The target was the Peptidase M15A C-terminal domain-containing protein.

Target sequence: MLNKYFKRKEFACRCGCGTSTVDAELLQVVTDVREHFGVPVVITSGHRCSNHNRRVGGAASSMHMTGKAADIKVSGVLPSTVATYLEEKYPSQYGIGRYNSFTHIDVRDGKARWRG

Starting minibinder sequence: NQNLSPEEREMLYKLLALMDAMEHAQTMREVADIYDAFEVVGEDYANSPSGRREYRKFRRKMKRIMRRQKRRLRAAQ

Here is the predicted structure of the unmutated complex.
Amino acid sequence: MLNKYFKRKEFACRCGCGTSTVDAELLQVVTDVREHFGVPVVITSGHRCSNHNRRVGGAASSMHMTGKAADIKVSGVLPSTVATYLEEKYPSQYGIGRYNSFTHIDVRDGKARWRG
Amino acid sequence: NQNLSPEEREMLYKLLALMDAMEHAQTMREVADIYDAFEVVGEDYANSPSGRREYRKFRRKMKRIMRRQKRRLRAAQ
Repeated sequence: MLNKYFKRKEFACRCGCGTSTVDAELLQVVTDVREHFGVPVVITSGHRCSNHNRRVGGAASSMHMTGKAADIKVSGVLPSTVATYLEEKYPSQYGIGRYNSFTHIDVRDGKARWRG
Repeated sequence: NQNLSPEEREMLYKLLALMDAMEHAQTMREVADIYDAFEVVGEDYANSPSGRREYRKFRRKMKRIMRRQKRRLRAAQ
């Protein structure tokens, strides 16, 4: 267990290569989301190796390739509600992407906001 | 429900969230990623005392949702 809520394998690259880097700052942010909403947080996509990232059309500079990004789904909570929480808590930090089935969060240096 | 350990309850609600995410998947890649995440959590749940008896039902339901989403997404091409 990385902590009481997450196992490393939940962040593993979905191609099955075994890559599962999880940045400590990212883990702290998703753990905060879990504690704020009081319900489980699912990692739909975590670390992506370079081959998998290319195959799924990820950016060459994707924060998923360094284990600094997660696509998350919060049990019973809309992705837009999760994104709003993150934007309010980190108004000048991080990458936050709004998608229909999940919310993207990454711990980049700087700030980025987008809609997928 | 009330007999679940905290760890089992966490796993159960993660499985429910993944089924909900599958209902809203917008690409075949999302379908694949969500199902893989479901199997990761599901293996731990199936090995738990409460989950051992219930996981087969969740897996069947998830596969039905997944097949419906695959058909919908392929028809939209």

Every structure and binding outcome here was predicted by computation, not measured.

## Variant 1: K14T

The K14T variant was predicted to leave the binder far less able to bind. Lys14, on the binder's first helix, had formed a salt bridge with target Glu10, hydrogen-bonded to the Tyr5 backbone and lain against Pro40 and Val42. Threonine, short and uncharged, probably could not replace those interactions, although the variant could not be placed reliably. The starting design remained the template, the best design so far.

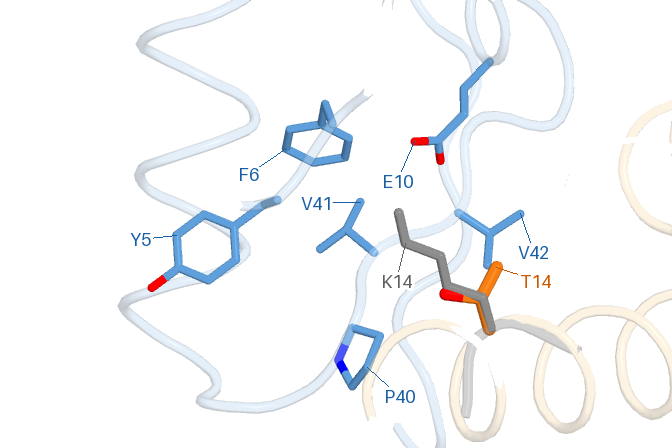
K14T laid onto the earlier pose, with the old side chain gray, the new one orange, and target residues including Tyr5, Glu10 and Val42 blue. In every panel, a dashed line is a polar contact in that particular model; the text follows the consensus of the predictions, so the two can differ.

## Variant 2: Y13W

Here's what Y13W did in the prediction: it kept affinity about the same. Binder Tyr13 had rested on target Pro40, and the larger tryptophan also reached Val39. That extra nonpolar contact brought no evident benefit, so the template kept tyrosine.

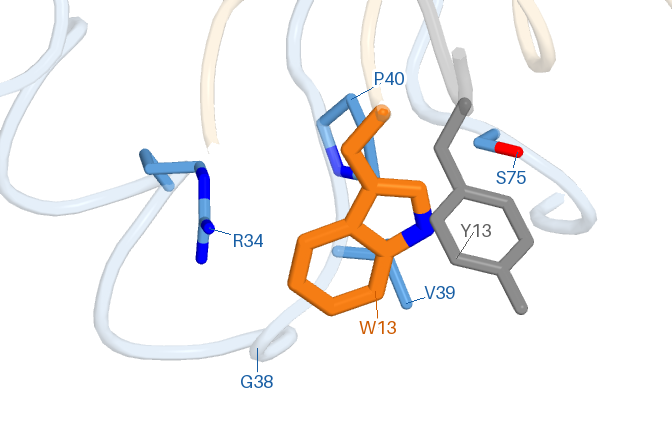
Y13W beside target Val39 and Pro40.

## Variant 3: L18H

Once L18H was introduced, predicted binding improved greatly. Histidine sat against target Val42, as leucine had. Elsewhere, binder Ala17 moved from target Ser75 to Pro40, while binder Ile34 and Asp36 gained contacts with target Lys73 and Arg14, respectively. The benefit may have come from this wider settling, since the local contact did not explain it. This variant became the template.

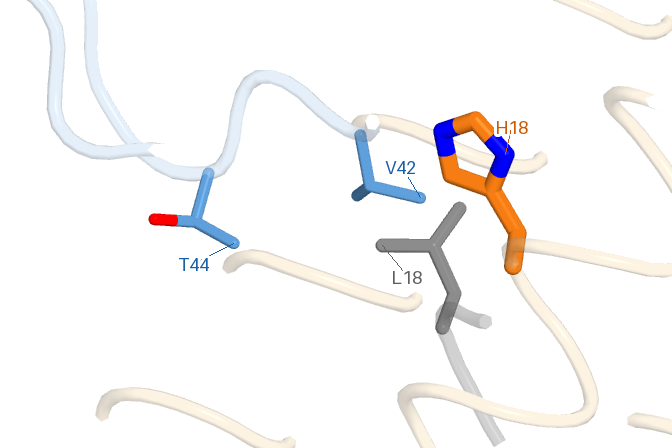
L18H beside target Val42 and Thr44.

## Variant 4: F58E

For F58E, the computed binding verdict was strongly unfavorable. Neither residue at this position on the binder's third helix touched the target steadily. Binder Asp20 gained a hydrogen bond to the backbone of target Gly76, which hardly explained a loss. The template was unchanged.

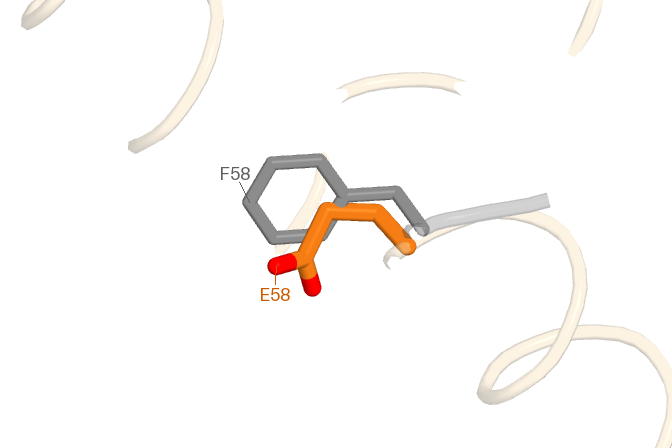
F58E, with no target residue close enough to draw.

## Variant 5: H18L+S48T+F58E

With H18L+S48T+F58E, the modelled binder held the target about as firmly as the template did. The restored Leu18 still met target Val42, while Thr48, in a binder loop, and Glu58 made no steady target contact. Binder Glu10 and Lys14 gained contact with target Pro40 as binder Ala17 lost it.

Separate comparisons had gone strongly against both Leu18 and Glu58, so the effects apparently depended on the surrounding sequence. The His18 template stayed.

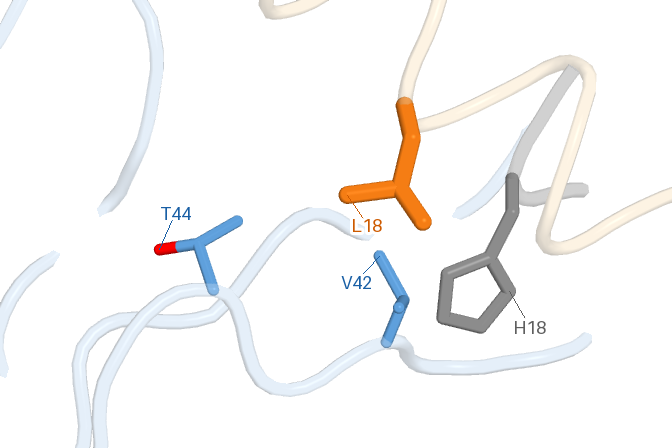
H18L beside target Val42 and Thr44.

## Variant 6: L73V

The L73V variant was expected to leave the binder about as able to bind as before. Neither leucine nor the smaller valine at this third-helix position engaged the target steadily, which fitted the outcome. The mutation was not kept.

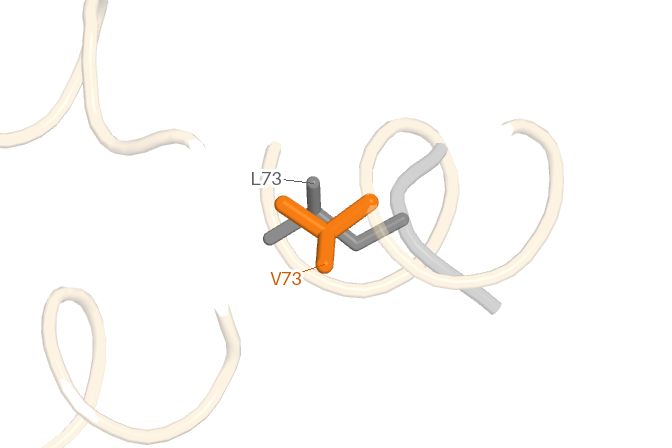
L73V, with no target residue near enough to show.

## Variant 7: A21M

Here's what A21M did to predicted affinity: it lowered it sharply. Ala21, on the binder's first helix, had nestled against target Val42 and Lys73. Methionine kept those neighbors, but binder Gln26, Ile34 and Asp36 lost their respective contacts with target Ser101, Lys73 and Arg14. The longer side chain may have propped the surfaces apart. The template retained alanine.

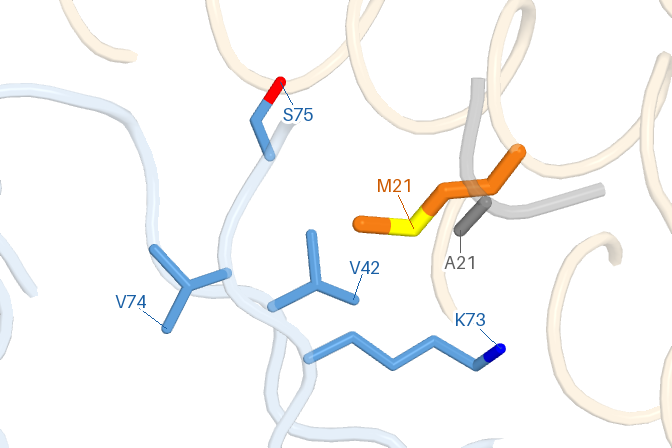
A21M beside target Val42, Lys73 and Ser75.

## Variant 8: H18L+R29G+F58E

When H18L+R29G+F58E was introduced, predicted binding improved. Arg29, on the binder's second helix, had leaned on target Val56, which glycine only grazed. Leu18 kept the contact with target Val42, and Glu58 had no steady partner on the target. Binder Lys14 gained contacts with target Pro40 and Val42 but lost its hydrogen bond to the Tyr5 backbone.

Removing a long, charged side chain from beside a nonpolar valine may have helped. However, variant 5, the closest comparison, also differed at position 48, so R29G could not take sole credit. All three mutations went into the new template.

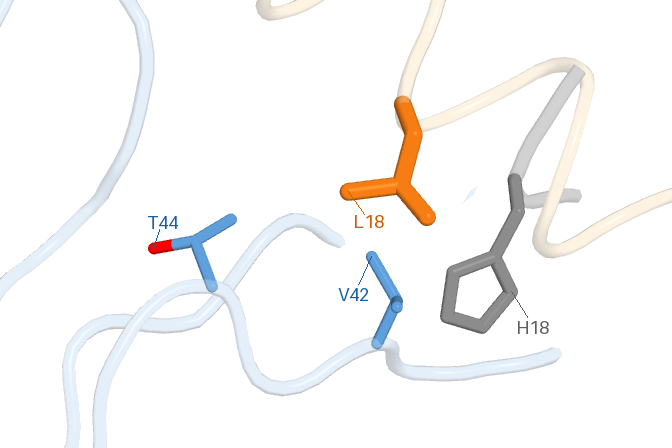
The H18L mutation near target Val42 and Thr44.

## Variant 9: Y13N

For Y13N, the predicted binding verdict was neutral. Small, polar asparagine still touched target Pro40, suggesting that this contact did not require an aromatic ring. The template kept Tyr13.

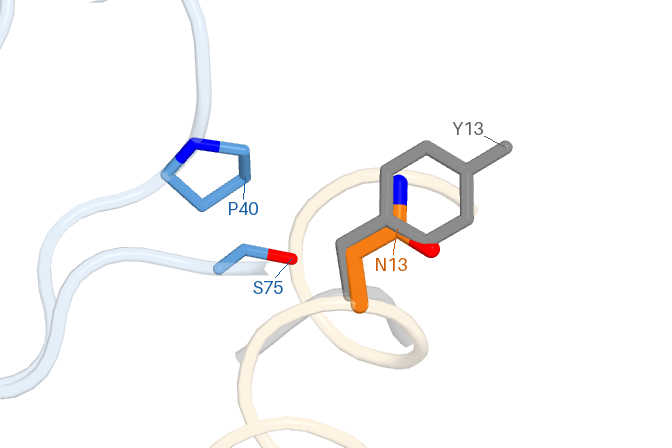
Y13N beside target Pro40 and Ser75.

## Variant 10: A17I+A21E+D33E

With A17I+A21E+D33E, the binder was predicted to hold the target far less firmly. In the template, Ala17 had touched target Ser75, and Ala21 had fitted against target Lys73 and Ser101. Binder Asp33 had contacted target Arg14 and hydrogen-bonded to His52. Every mutation added bulk, so crowding was plausible, but no reliable bound arrangement emerged and no single mutation could be blamed. None was kept.

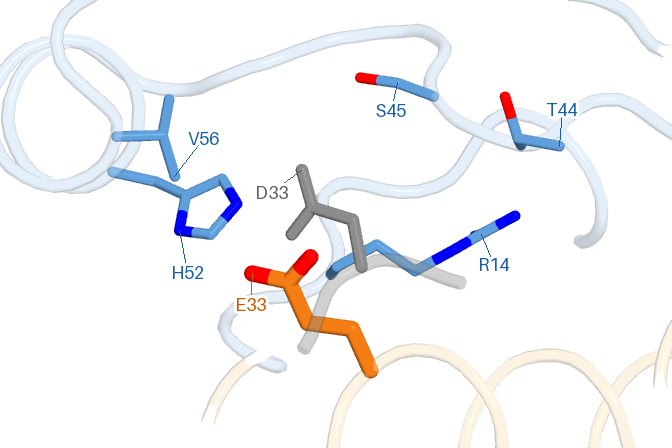
D33E with target Arg14, His52 and Val56.

## Variant 11: Y13F

The Y13F variant was computed to leave binding essentially unchanged. Phenylalanine lay against target Pro40 as tyrosine had, so the hydroxyl group seemed dispensable. The template stayed as it was.

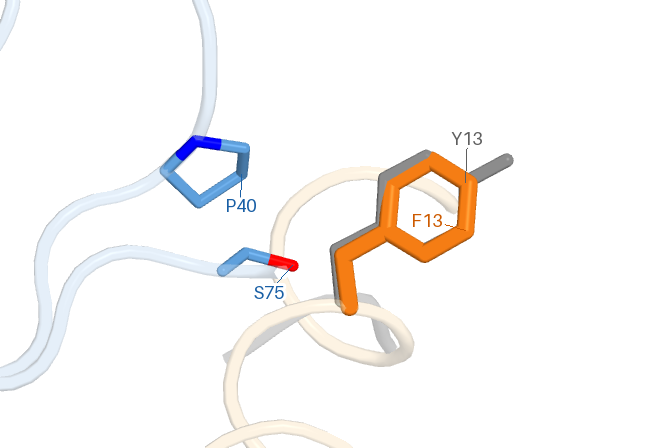
Y13F beside target Pro40 and Ser75.

## Variant 12: A21L

Here's what A21L did in the model: it greatly lowered affinity. Leucine retained alanine's contacts with target Lys73 and Ser101, but neighboring binder Asp20 lost its salt bridge to that lysine, and binder Ala17 left target Ser75. Gains elsewhere, including a hydrogen bond from binder Lys14 to the target's Tyr5 backbone, evidently did not compensate. As with methionine, extra bulk seemed to disturb the surrounding fit, and Ala21 stayed.

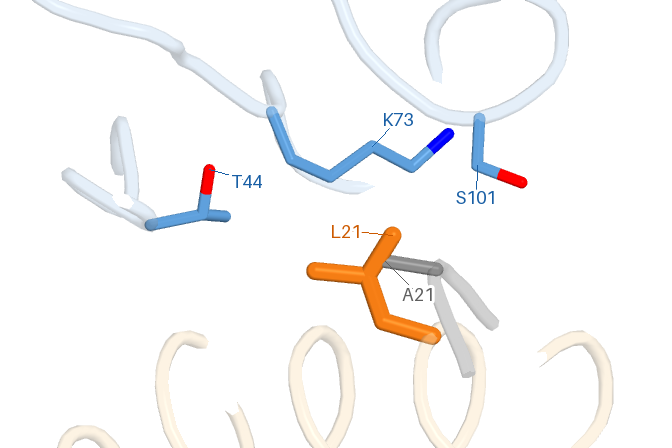
A21L among target Thr44, Lys73 and Ser101.

## Variant 13: I34T

When I34T was introduced, predicted binding stayed about the same. Ile34, on the binder's second helix, had touched target Thr44, whereas the smaller, more polar threonine found no steady partner. That contact apparently contributed little. The template kept isoleucine.

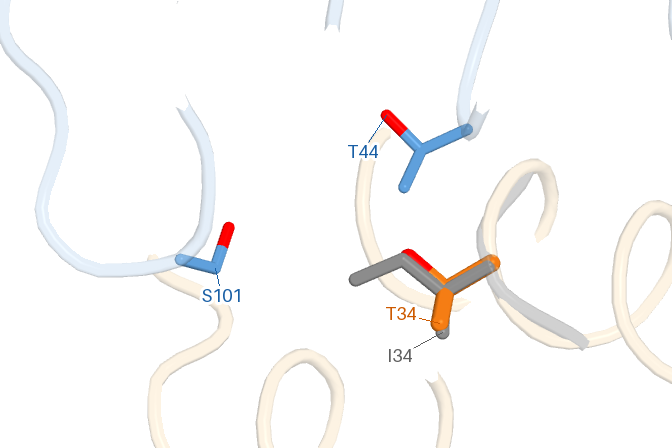
I34T near target Thr44 and Ser101.

## Variant 14: G29A+E30D+A37E

For G29A+E30D+A37E, the computed binding verdict was strongly unfavorable. All three mutations lay on the binder's second helix. Glu30 had hydrogen-bonded to target Ser101 and rested against Phe102, but the shorter aspartate made no steady target contact, nor did Ala29. Binder Glu37 formed a salt bridge with target Arg14 while bringing its negative charge close to that of target Glu10.

The binder shifted, and its first helix lost contacts with target Pro40 and Ser75. Lost reach, added bulk and charge repulsion could each have contributed. The template was unchanged.

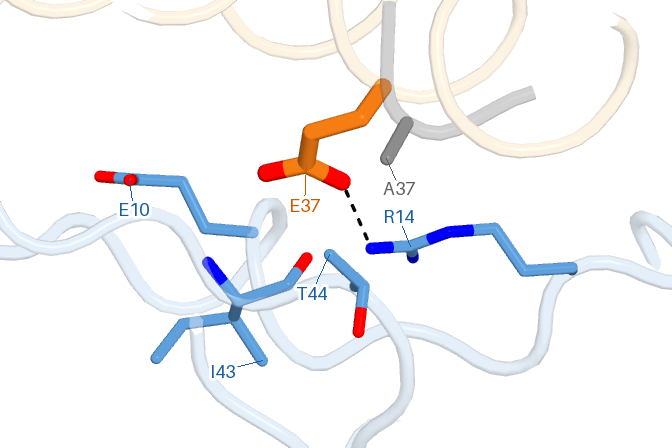
A37E near target Glu10, Arg14 and Thr44.

## Variant 15: D44V

With D44V, the modelled binder held the target about as firmly as before. Asp44, on the binder's second helix, had formed salt bridges with target Lys7 and Lys9. Valine gave up the charge pairing but still touched both lysines. New contacts, including a salt bridge from binder Glu7 to target Lys7, may have offset the loss. Asp44 remained in the template.

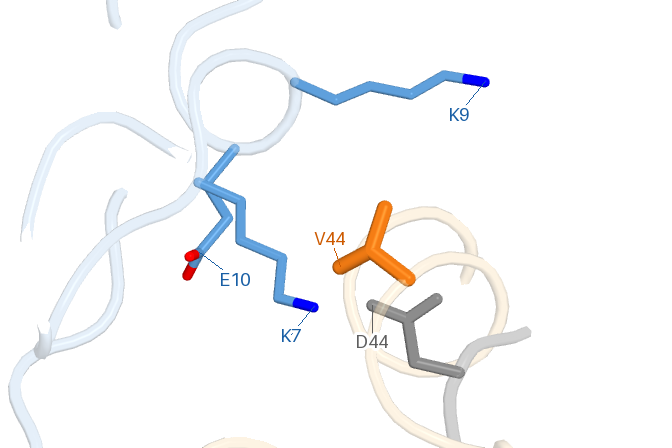
D44V beside target Lys7, Lys9 and Glu10.

## Variant 16: A21T+A25Q+E30W

The A21T+A25Q+E30W variant was predicted to leave the binder far less able to bind. Thr21 lost alanine's contact with target Lys73. Trp30 lay against target Arg48 and Phe102 but lacked glutamate's hydrogen bond to Ser101, which now bonded to Gln25 in the binder's loop. Binder Asp36 also lost its salt bridge with target Arg14, although binder Glu43 gained one with target Lys9. Larger residues at positions 21 and 30 may have spoiled the fit, but their effects could not be separated. None of these mutations was carried forward.

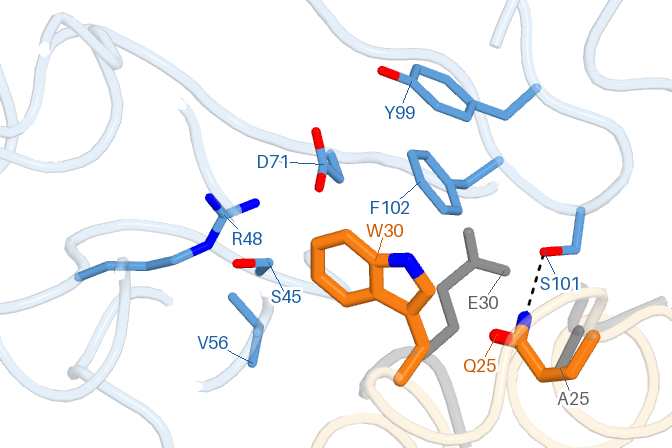
E30W and A25Q near target Arg48, Ser101 and Phe102.

## Variant 17: A37L

Here's what A37L did to computed affinity: it lowered it steeply. Binder Ala37 had only brushed target Arg14, Ile43 and Thr44. Leucine made fuller contact with Arg14, but binder His24 and Gln26 lost interactions with target Asn100, and binder Ala21 left target Ser101. Alanine's light contact apparently did not mean there was room to spare. The template kept Ala37.

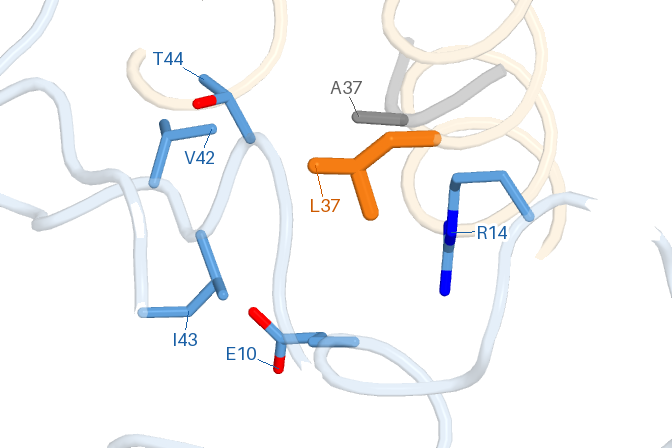
A37L beside target Arg14, Ile43 and Thr44.

## Variant 18: A37W

Once A37W was introduced, predicted binding weakened greatly. Tryptophan reached target Val42, Thr44 and Lys73, but the binder shifted. Its Glu10 and Lys14 left target Pro40, and new contacts formed around target Met1 and Tyr5. As with leucine and possibly glutamate, the larger side chain seemed incompatible with the template's fit, and it was not kept.

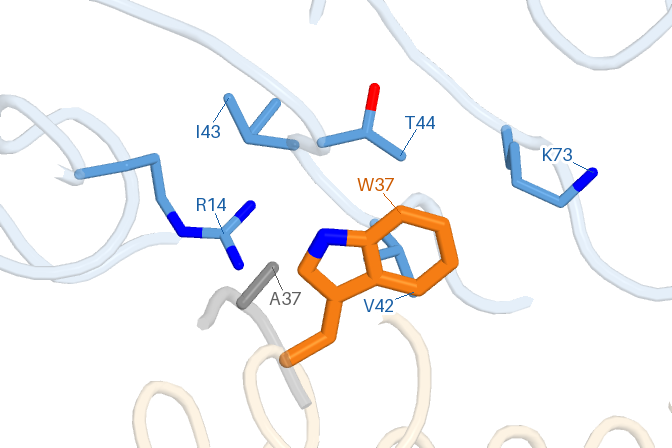
A37W beside target Val42, Thr44 and Lys73.

## The final design and what the predictions favored

The best design was variant 8, predicted to bind far better than the start. Because position 18 had returned to leucine, it differed from the start only by R29G+F58E.

Final sequence: NQNLSPEEREMLYKLLALMDAMEHAQTMGEVADIYDAFEVVGEDYANSPSGRREYRKERRKMKRIMRRQKRRLRAAQ

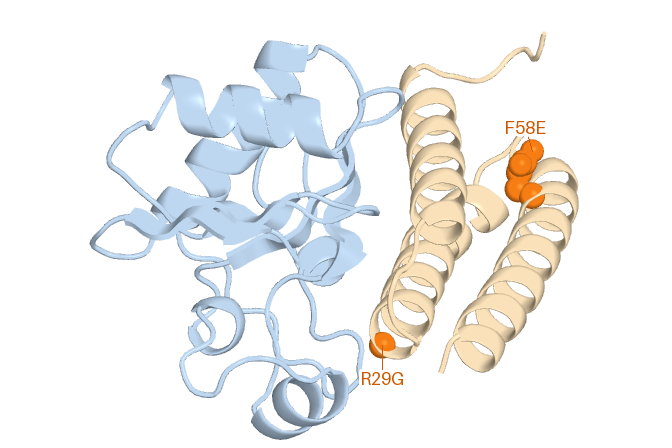
The final complex, with the target pale blue, the binder pale orange and the side chains that differ from the start as orange spheres.

The predictions favored two binder helices combining charge pairing with a close fit. On the first, Glu10, Lys14 and Asp20 paired with target Arg34, Glu10 and Lys73, respectively, while Leu18 covered target Val42. Binder His24 and Gln26 met the target's Asn100 loop. On the second helix, Glu30 hydrogen-bonded to target Ser101 and Asp33 to target His52, while Asp36 paired with target Arg14 and Asp44 with target Lys7 and Lys9. Many of these contacts were never tested individually.

The clearest preferences were for a long, positive side chain at binder position 14 and small alanines at 21 and 37. Keeping Glu30 and choosing Gly29 had support only from combined mutations, while the value of His18 and Glu58 appeared to depend on context. Positions 13, 34, 44 and 73 tolerated the substitutions tried. Above all, the predictions argued against replacing Lys14 with a short, neutral residue and against adding bulk at 21 or 37, where larger side chains came with losses elsewhere in the interface.